Side-chain requirements of a minibinder for the beta subunit of a C-deglycosylation enzyme

The surface that the binder covers on this target, the beta subunit of a bacterial C-deglycosylation enzyme, is built mostly from loops, with a smaller contribution from helices. It mixes aromatic and aliphatic side chains with charged ones. Against it lies a 67-residue minibinder of two helices joined by a loop. All structures and outcomes described here are computed predictions, and none has been measured in the laboratory.

Target sequence: MFENFLIREDSLRNDRRDGEVVGFSLAARNANYRGVYLSLHNGYYLEVDGVDYPVSAQTFEINGKPPRGFDEIRTAVWEHWDYDDEGILHVAAPGGLAPGKHTIRFQQSVLAAYGYQPTDEEWVKNPPKPGSGAGSDKAPQIMTYTLTLTEEEH

Starting binder sequence: QSEREREERQEMILLYIRVGIQQIVDEYEEERMAEGLGRMTSEELQEYGRELYEELYAMLEELYRNQ

In silico complex, binder last:
């Protein structure tokens, strides 16, 4: 499976805006080894230390552009996420995460890549939400990572 | 048929087209690699996807109009 491939282990860090910690981020890789049109990237199931961070708290930074919410990404129809590029997943979380180890449960959702090739009308009409558990026997699994947050900038 | 049902069907068709375009592009890249042509650049991928969509959307619009 691609779980060790999907998150760069040294990438977990807090996001700062005007000196305040407004959330955290990590570098995510594309599960599709051919790349994918960005508008098919449906967001993440993300749980950190038992706390769920819904897609509405997630923004994605790729292709030299500022982070965008997944509602905006769905309109980036022909923009492409190349197979060898890392995207930065930003998560709104006032105060961020404490330094040290965190347990992250993580599922990338891409509508047309591995695990989401629709084979019936129901999947096309109602694409699976990240973390729903619904789908074909090729749906991506929720993977568990242990990542360490280090404070690099003070 | 209601306006809501028409909008839902169009949204479903447009999603299916985008999924289909991804599959078409994946197959074309496989053919290119088998022929030694290399991967398309990001710019080429964006243009190719847009061209495919415009062709399929034109076909969809013609079919919808003739319903």
């Amino acid at each position: 499976m691609f779980e060790n491939f999907l998150i760069r282990e040294d990438s977990l860090r807090n996001d700062r805006r005007d000196g305040e910690v407004v959330g955290f981020s990590l570098a995510a890789r594309n599960a599709n080894y051919r790349g994918v049109y960005l508008s098919l990237h449906n967001g993440y199931y993300l749980e950190v230390d038992g706390v769920d961070y819904p897609v509405s708290a997630q923004t994605f930074e790729i292709n030299g552009k500022p982070p965008r919410g997944f509602d905006e990404i769905r309109t980036a129809v022909w923009e492409h996420w190349d197979y060898d590029d890392e995207g930065i997943l930003h998560v709104a979380a006032p105060g961020g995460l404490a330094p040290g180890k965190h347990t992250i449960r993580f599922q990338q959702s891409v509508l047309a890549a591995y695990g989401y090739q629709p084979t019936d009308e129901e999947w096309v009409k109602n694409p699976p939400k990240p973390g729903s558990g619904a789908g074909s026997d090729k749906a991506p699994q929720i993977m568990t990572y242990t990542l360490t947050l280090t404070e690099e900038e003070h | 048929q209601s306006e809501r049902e028409r909008e839902e069907r169009q949204e479903m068709i447009l999603l299916y087209i985008r999924v289909g375009i991804q599959q078409i592009v994946d197959e074309y890249e496989e053919e290119r690699m088998a022929e030694g042509l290399g991967r398309m650049t990001s710019e080429e991928l964006q243009e190719y996807g847009r061209e495919l969509y415009e062709e399929l959307y034109a076909m969809l619009e013609e079919l919808y109009r003739n319903q």

In the starting model, the binder's first helix runs from the target's V124 past L40 and Y37 to R34, while its second helix lies along the target's W78, E79 and H80. Each step edits the current lead, which is initially this starting design, and is compared with it.

1. The edit L45F replaces a second-helix leucine that rests on the target's H80 and hydrogen bonds through its backbone to the target's Y37. Carrying L45F, the binder is predicted to bind worse than the current lead, so leucine stays. The phenylalanine keeps the same contacts, which therefore do not explain the loss.

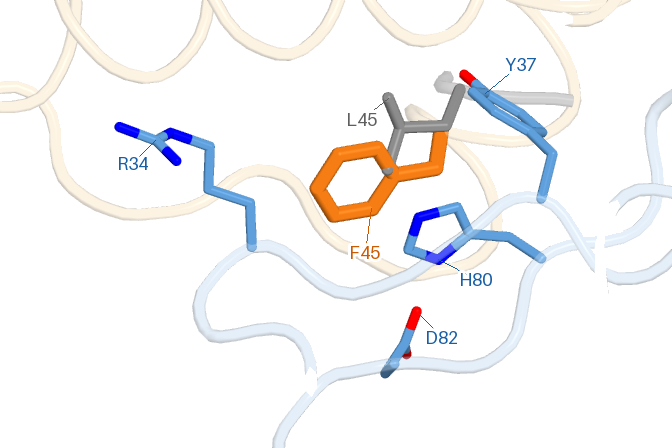
L45F, with the old side chain in gray, the new one in orange and target residues R34, Y37, H80 and D82 in blue. Throughout, dashed lines are the polar contacts of just the one model drawn; the description keeps to bonds found in a majority of the models.

2. G49W puts tryptophan in place of a second-helix glycine that only grazes the target's Y37 and W78. The predicted effect on affinity is strongly detrimental, and the edit is dropped. The variant cannot be placed on the target with confidence. A likely reason is that the helix passes too close to these aromatic residues to leave room for an indole ring.

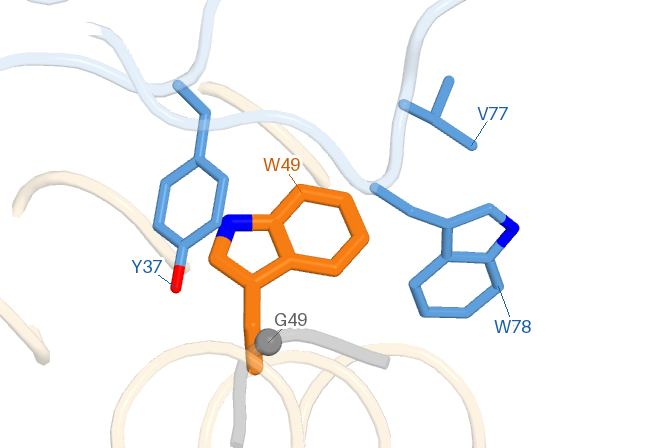
G49W beside target residues Y37, V77 and W78.

3. Q23Y alters a first-helix glutamine in marginal contact with the target's Q117. For the Q23Y variant, the computed affinity holds roughly steady, and the current lead is kept. The tyrosine lies against the target's Q117 and P118, while the binder's Q22 loses its hydrogen bond to the backbone of the target's G35. The gain and the loss may offset each other.

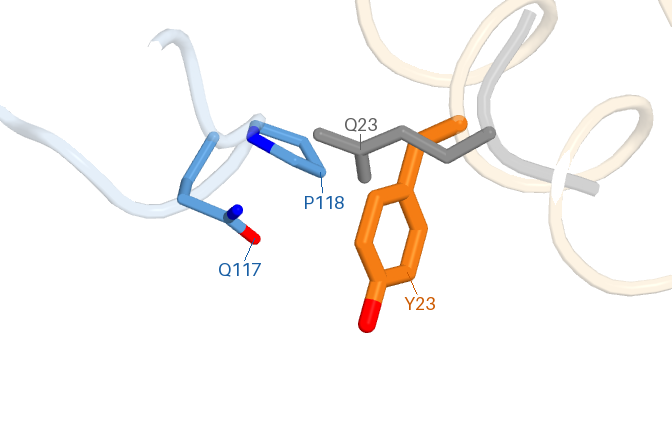
Q23Y with target residues Q117 and P118.

4. A change is made at the binder glycine that skims the target's Y37 and W78: G49R. The predicted outcome for binding is a large decline, and glycine is retained. No reliable binding arrangement emerges. Arginine is flexible and charged where tryptophan is rigid and aromatic, so their similar outcomes suggest that bulk is the shared problem.

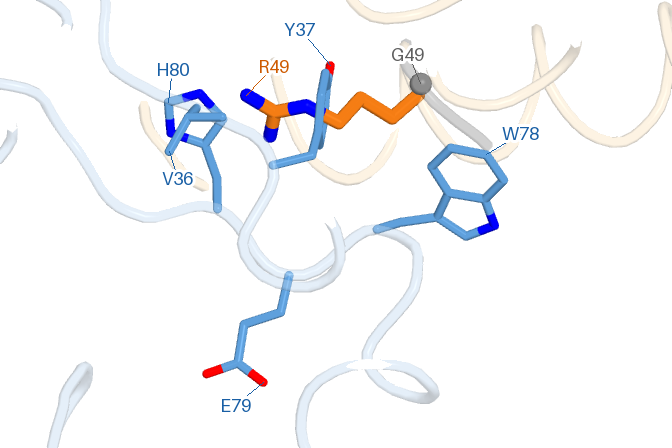
G49R, laid onto the earlier design's pose, with target residues V36, Y37, W78, E79 and H80.

5. V25Y enlarges a first-helix valine that sits against the target's Y37. Carrying V25Y, the binder forms a modelled interaction that about matches that of the current lead, and the edit is not adopted. The tyrosine touches the target's Y37 and R34 and hydrogen bonds to the R34 backbone. Nearby, the binder's R18 gains packing against the target's S39 and V77, its I21 shifts from the target's W78 to Y37, and its Q22 stops packing against Y37. The interface appears to accommodate the ring by rearranging, with no net benefit.

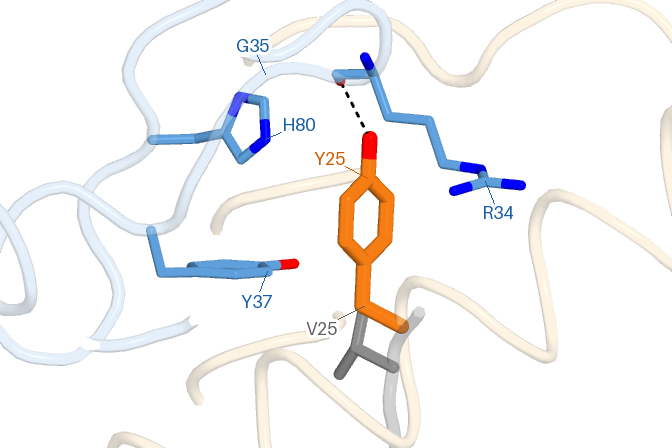
V25Y among target residues R34, G35, Y37 and H80.

6. S42D introduces an acid at a second-helix serine that lightly brushes the target's H80 and D82. With S42D, the binder is expected to bind worse than the current lead, which stands. The variant's placement is uncertain, so no new contacts can be assigned. Repulsion between the aspartate and the target's D82 is a plausible cause.

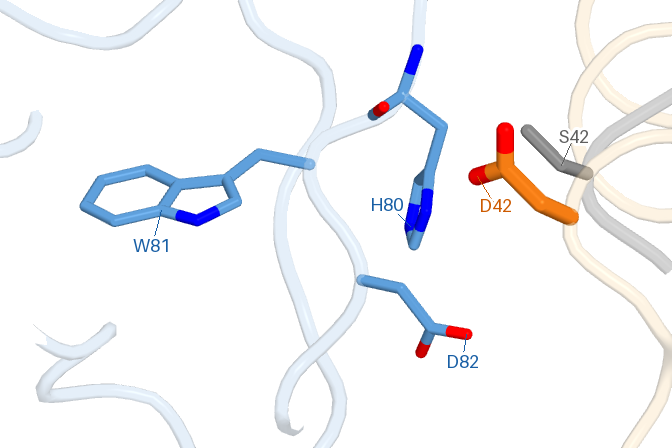
S42D near target residues H80, W81 and D82.

7. D26I removes a first-helix aspartate that lies against the target's R34 and hydrogen bonds to it through the binder's backbone. The computed effect on affinity is detrimental, so aspartate remains. Isoleucine still touches R34, but the hydrogen bond is gone, and the binder's I21 moves from the target's W78 to Y37. A hydrophobic side chain is probably a poorer neighbour than an acid for the positively charged arginine.

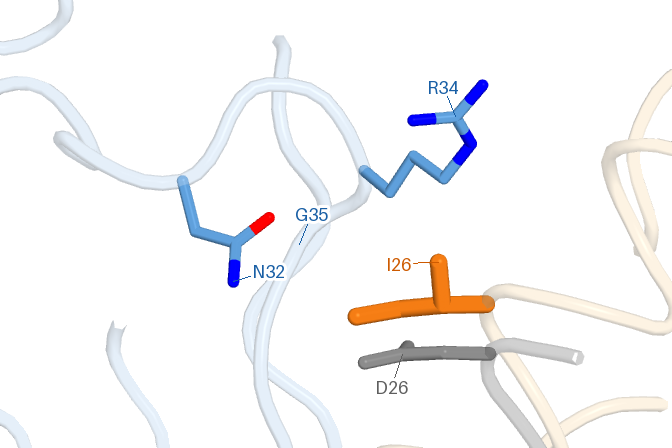
D26I with target residues N32, R34 and G35.

8. G49D places a short acidic side chain where the binder's glycine just reaches the target's Y37 and W78. For the G49D variant, the predicted affinity declines, and the edit is set aside. The model yields no dependable complex. The penalty is smaller than with tryptophan or arginine, which fits a tight space, although the cost of burying a charge may also contribute.

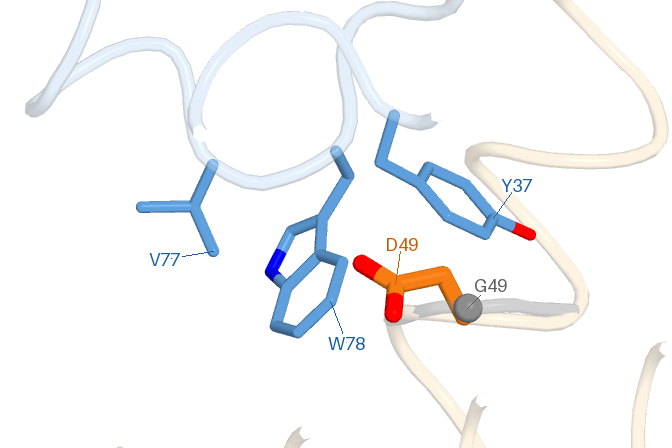
G49D, laid onto the earlier design's pose, with target residues Y37, V77 and W78.

9. The edit V19L lengthens a first-helix valine that scarcely reaches the target's L111, A112 and P118. The predicted outcome for binding is a large improvement, and this variant becomes the current lead. The leucine settles against the target's L40, L111 and A112. Elsewhere, the binder's R18 and Y53 gain contact with the target's V77, and its I21 trades the target's W78 for Y37. The binder's Q22 and Q46 lose their packing against the target's Y37 and W78, respectively. Leucine's extra reach probably fills a hydrophobic hollow that valine leaves partly empty, and its greater preference for helices may help.

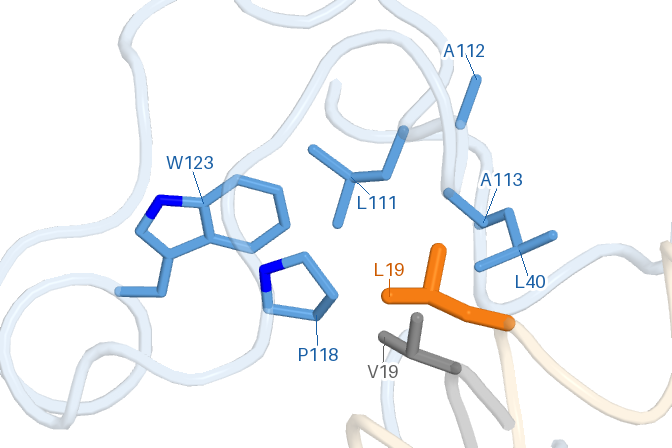
V19L among target residues L40, L111, A112, A113, P118 and W123.

10. Q22L+E30D+R50E alters both helices. In the first, Q22 touches the target's V36 and L40 and hydrogen bonds to the backbone of its Y37, while E30 forms a salt bridge with the target's R34. In the second, R50 lies on the target's W78. Carrying these edits, the binder forms a predicted interaction far weaker than that of the current lead, and none is kept. No trustworthy pose is found. Leucine cannot make glutamine's side-chain hydrogen bond, aspartate shortens the reach to R34, and glutamate reverses the charge beside an aromatic ring, but their separate effects are unknown.

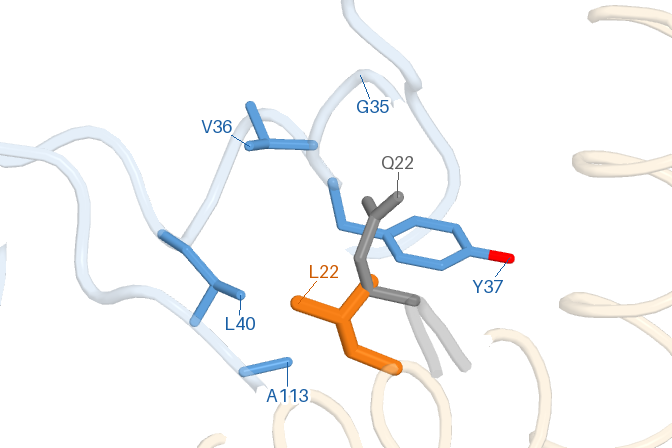
Q22L with target residues G35, V36, Y37, L40 and A113.

11. E8K+E11D+Q22F changes two first-helix glutamates that have no lasting contact with the target, together with the glutamine that meets the target's V36, L40 and Y37 backbone. With this combination, the binder is predicted to bind far worse than the current lead, which is retained. Its position on the target is unresolved. Q22F is the likeliest cause, since it alone alters a contact residue and, like Q22L, removes a hydrogen-bonding amide, but no variant isolates it.

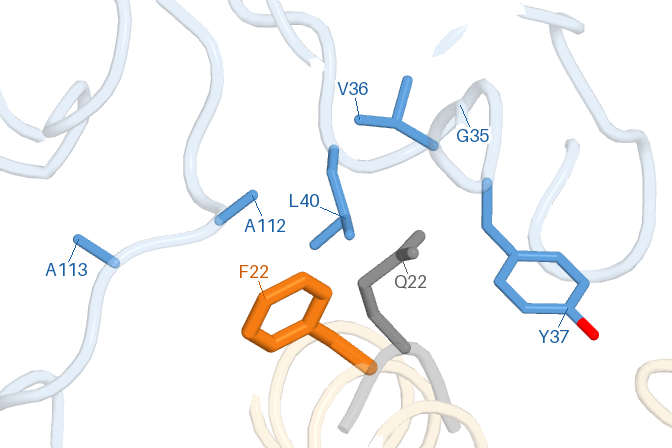
Q22F with target residues G35, V36, Y37, L40, A112 and A113.

12. Q46E converts a second-helix glutamine that rests against the target's E79 into an acid of nearly the same shape. The expected effect on affinity is detrimental, and glutamine stays. The glutamate still lies against E79, which suggests that the position is sensitive to chemistry as well as fit, with like charges now side by side.

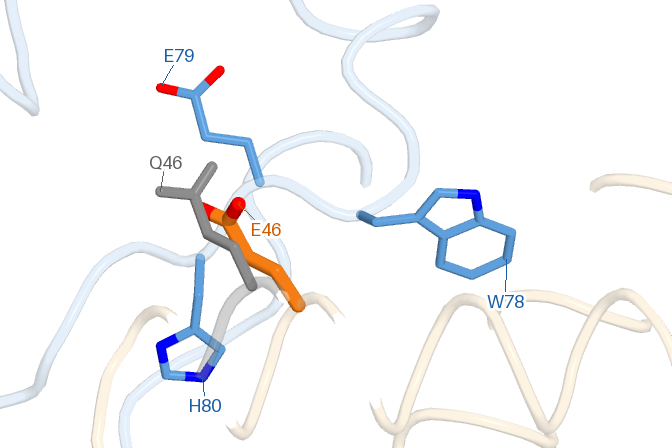
Q46E beside target residues W78, E79 and H80.

13. L19F+I21T+R39K edits the first helix and the connecting loop. The binder's L19 contacts the target's L40, L111 and A112, its I21 the target's Y37, and its R39 the target's Y83. For this variant, the computed affinity declines sharply, and the edits are discarded. The complex is too uncertain for contacts to be read. Phenylalanine may overfill the hollow that suits leucine, and threonine offers Y37 less hydrophobic surface, but the loss cannot be assigned to any one edit.

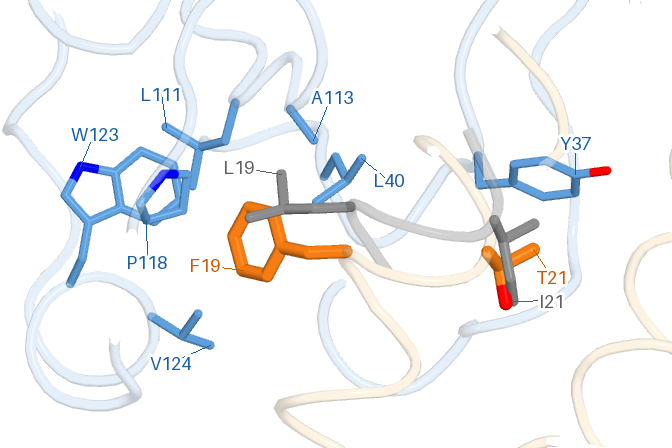
L19F and I21T with target residues Y37, L40, L111, A113, P118, W123 and V124.

14. A combined change is made to the binder: V25S+R39Y+S42K. Beforehand, V25 in the first helix touches the target's Y37, R39 in the loop touches the target's Y83, and S42 in the second helix only grazes the target's D82. The predicted outcome for binding is an improvement, and all three edits pass into the current lead. S25 keeps the contact with Y37, and Y39 lies against the target's R34. K42 rests on the target's D82, hydrogen bonds to its N63 and forms a salt bridge with its D85. The binder's Q46 also gains packing against the target's H80 and a hydrogen bond to that residue's backbone. A positive charge beside an acidic patch is an attractive explanation, consistent with the decline for S42D, although the lysine is not tested alone.

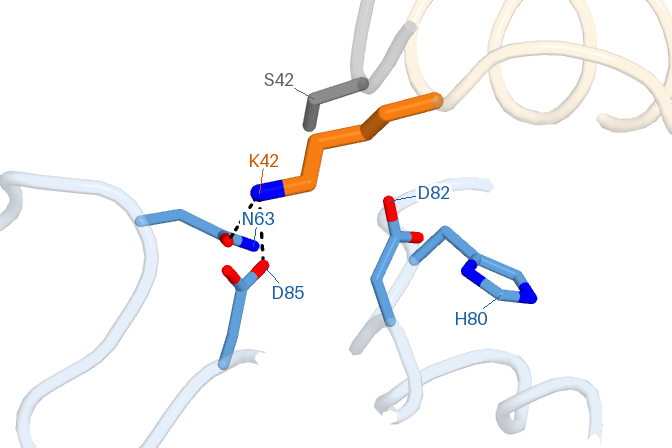
S42K with target residues N63, H80, D82 and D85.

15. Q46R replaces the binder glutamine that now lies against the target's E79 and H80 and hydrogen bonds to the H80 backbone. Carrying Q46R, the binder forms a modelled interaction much weaker than that of the current lead, so the edit is rejected. The arginine loses those contacts and merely brushes the target's W78. A new salt bridge between the binder's K42 and the target's D82 does not compensate. Since both glutamate and arginine fare worse here, the site seems to prefer a neutral amide of glutamine's length.

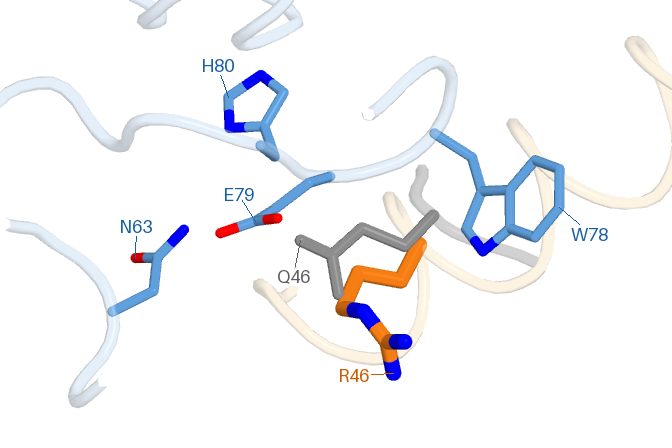
Q46R near target residues N63, W78, E79 and H80.

16. D26E extends the binder aspartate that touches the target's R34 and bonds to it through its own backbone. With D26E, the binder is predicted to bind much like the current lead, which is left unchanged. The glutamate gives up those contacts and only grazes the target's N32, while the binder's Q22 regains a hydrogen bond to the backbone of the target's G35. D26I also loses the bond to R34 but fares worse than its parent, so keeping an acid here may matter more than keeping that bond.

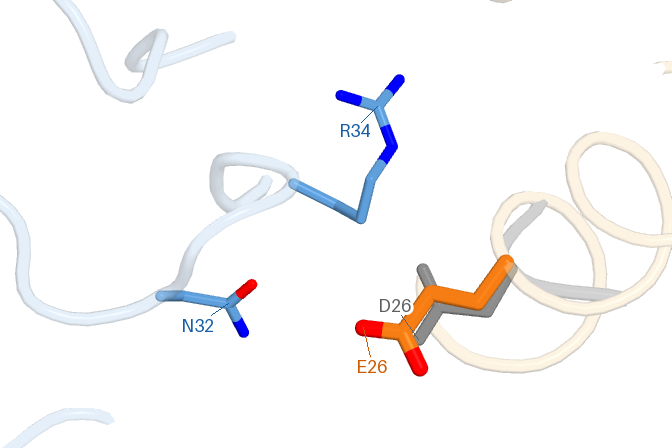
D26E with target residues N32 and R34.

17. L19N+Y39L+L45E spans both helices and the loop. In the current lead, L19 contacts the target's L40, A112 and Y116, and Y39 lies on the target's R34. L45 sits against the target's Y37 and H80, with its backbone hydrogen bonded to Y37. The predicted effect on affinity is severely detrimental, and the edits are not carried forward. No credible docked arrangement results. Putting polar side chains in place of leucines at the interface probably sacrifices hydrophobic packing, although this cannot be separated from the loss of the loop tyrosine.

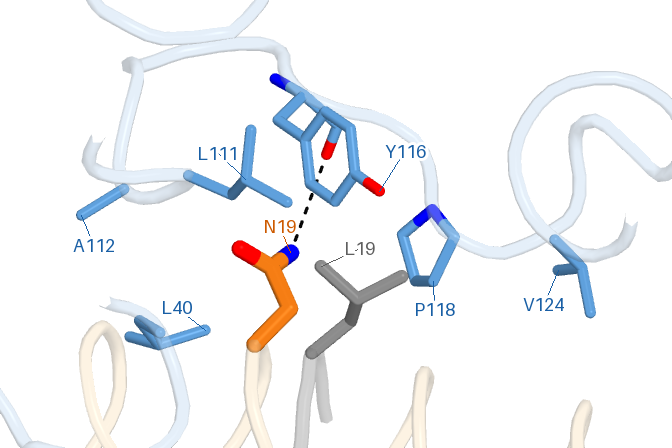
L19N among target residues L40, L111, A112, Y116, P118 and V124.

The best design overall is that of step 14, which carries V19L+V25S+R39Y+S42K relative to the start. It is predicted to bind far better than the starting design, and its interface is modelled with confidence.

Final binder sequence: QSEREREERQEMILLYIRLGIQQISDEYEEERMAEGLGYMTKEELQEYGRELYEELYAMLEELYRNQ

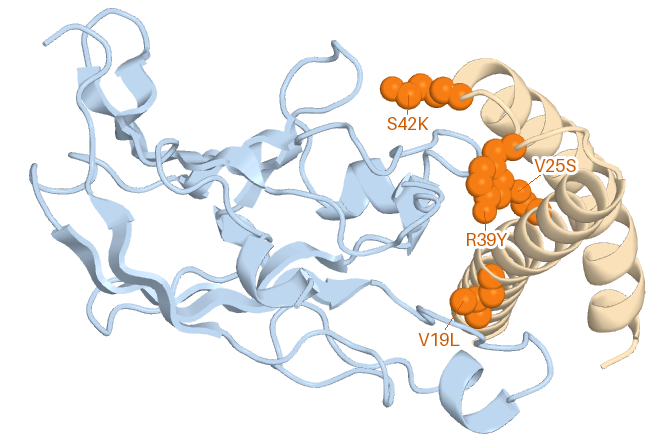
The whole final complex, with the target in pale blue, the binder in pale orange and the side chains that differ from the start as orange spheres.

On the binder's first helix, the predictions favor a medium-sized aliphatic side chain at position 19, facing the target's L40, A112 and Y116. Leucine there is the only gain traced to a single edit. They also favor keeping glutamine at 22, which bonds to the backbone of the target's Y37, although that evidence comes from combined edits, and an acid at 26 near the target's R34. Positions 23 and 25 appear more permissive. The modelled interface further rests on the binder's L15 and Y16 against the target's V124, R18 against the target's S39, R74 and V77, I21 against the target's Y37, and R50 and Y53 against the target's W78, none of which is varied alone.

On the second helix, the predictions favor leucine at 45 and glutamine at 46 beside the target's H80, and glycine at 49, where the helix approaches the target's Y37 and W78. Lysine at 42, facing the target's acidic D82 and D85, is favored in company with serine at 25 and tyrosine at 39. The predictions count against acids at 42 and 46, arginine at 46, phenylalanine at 45, isoleucine at 26 and every side chain tried at 49.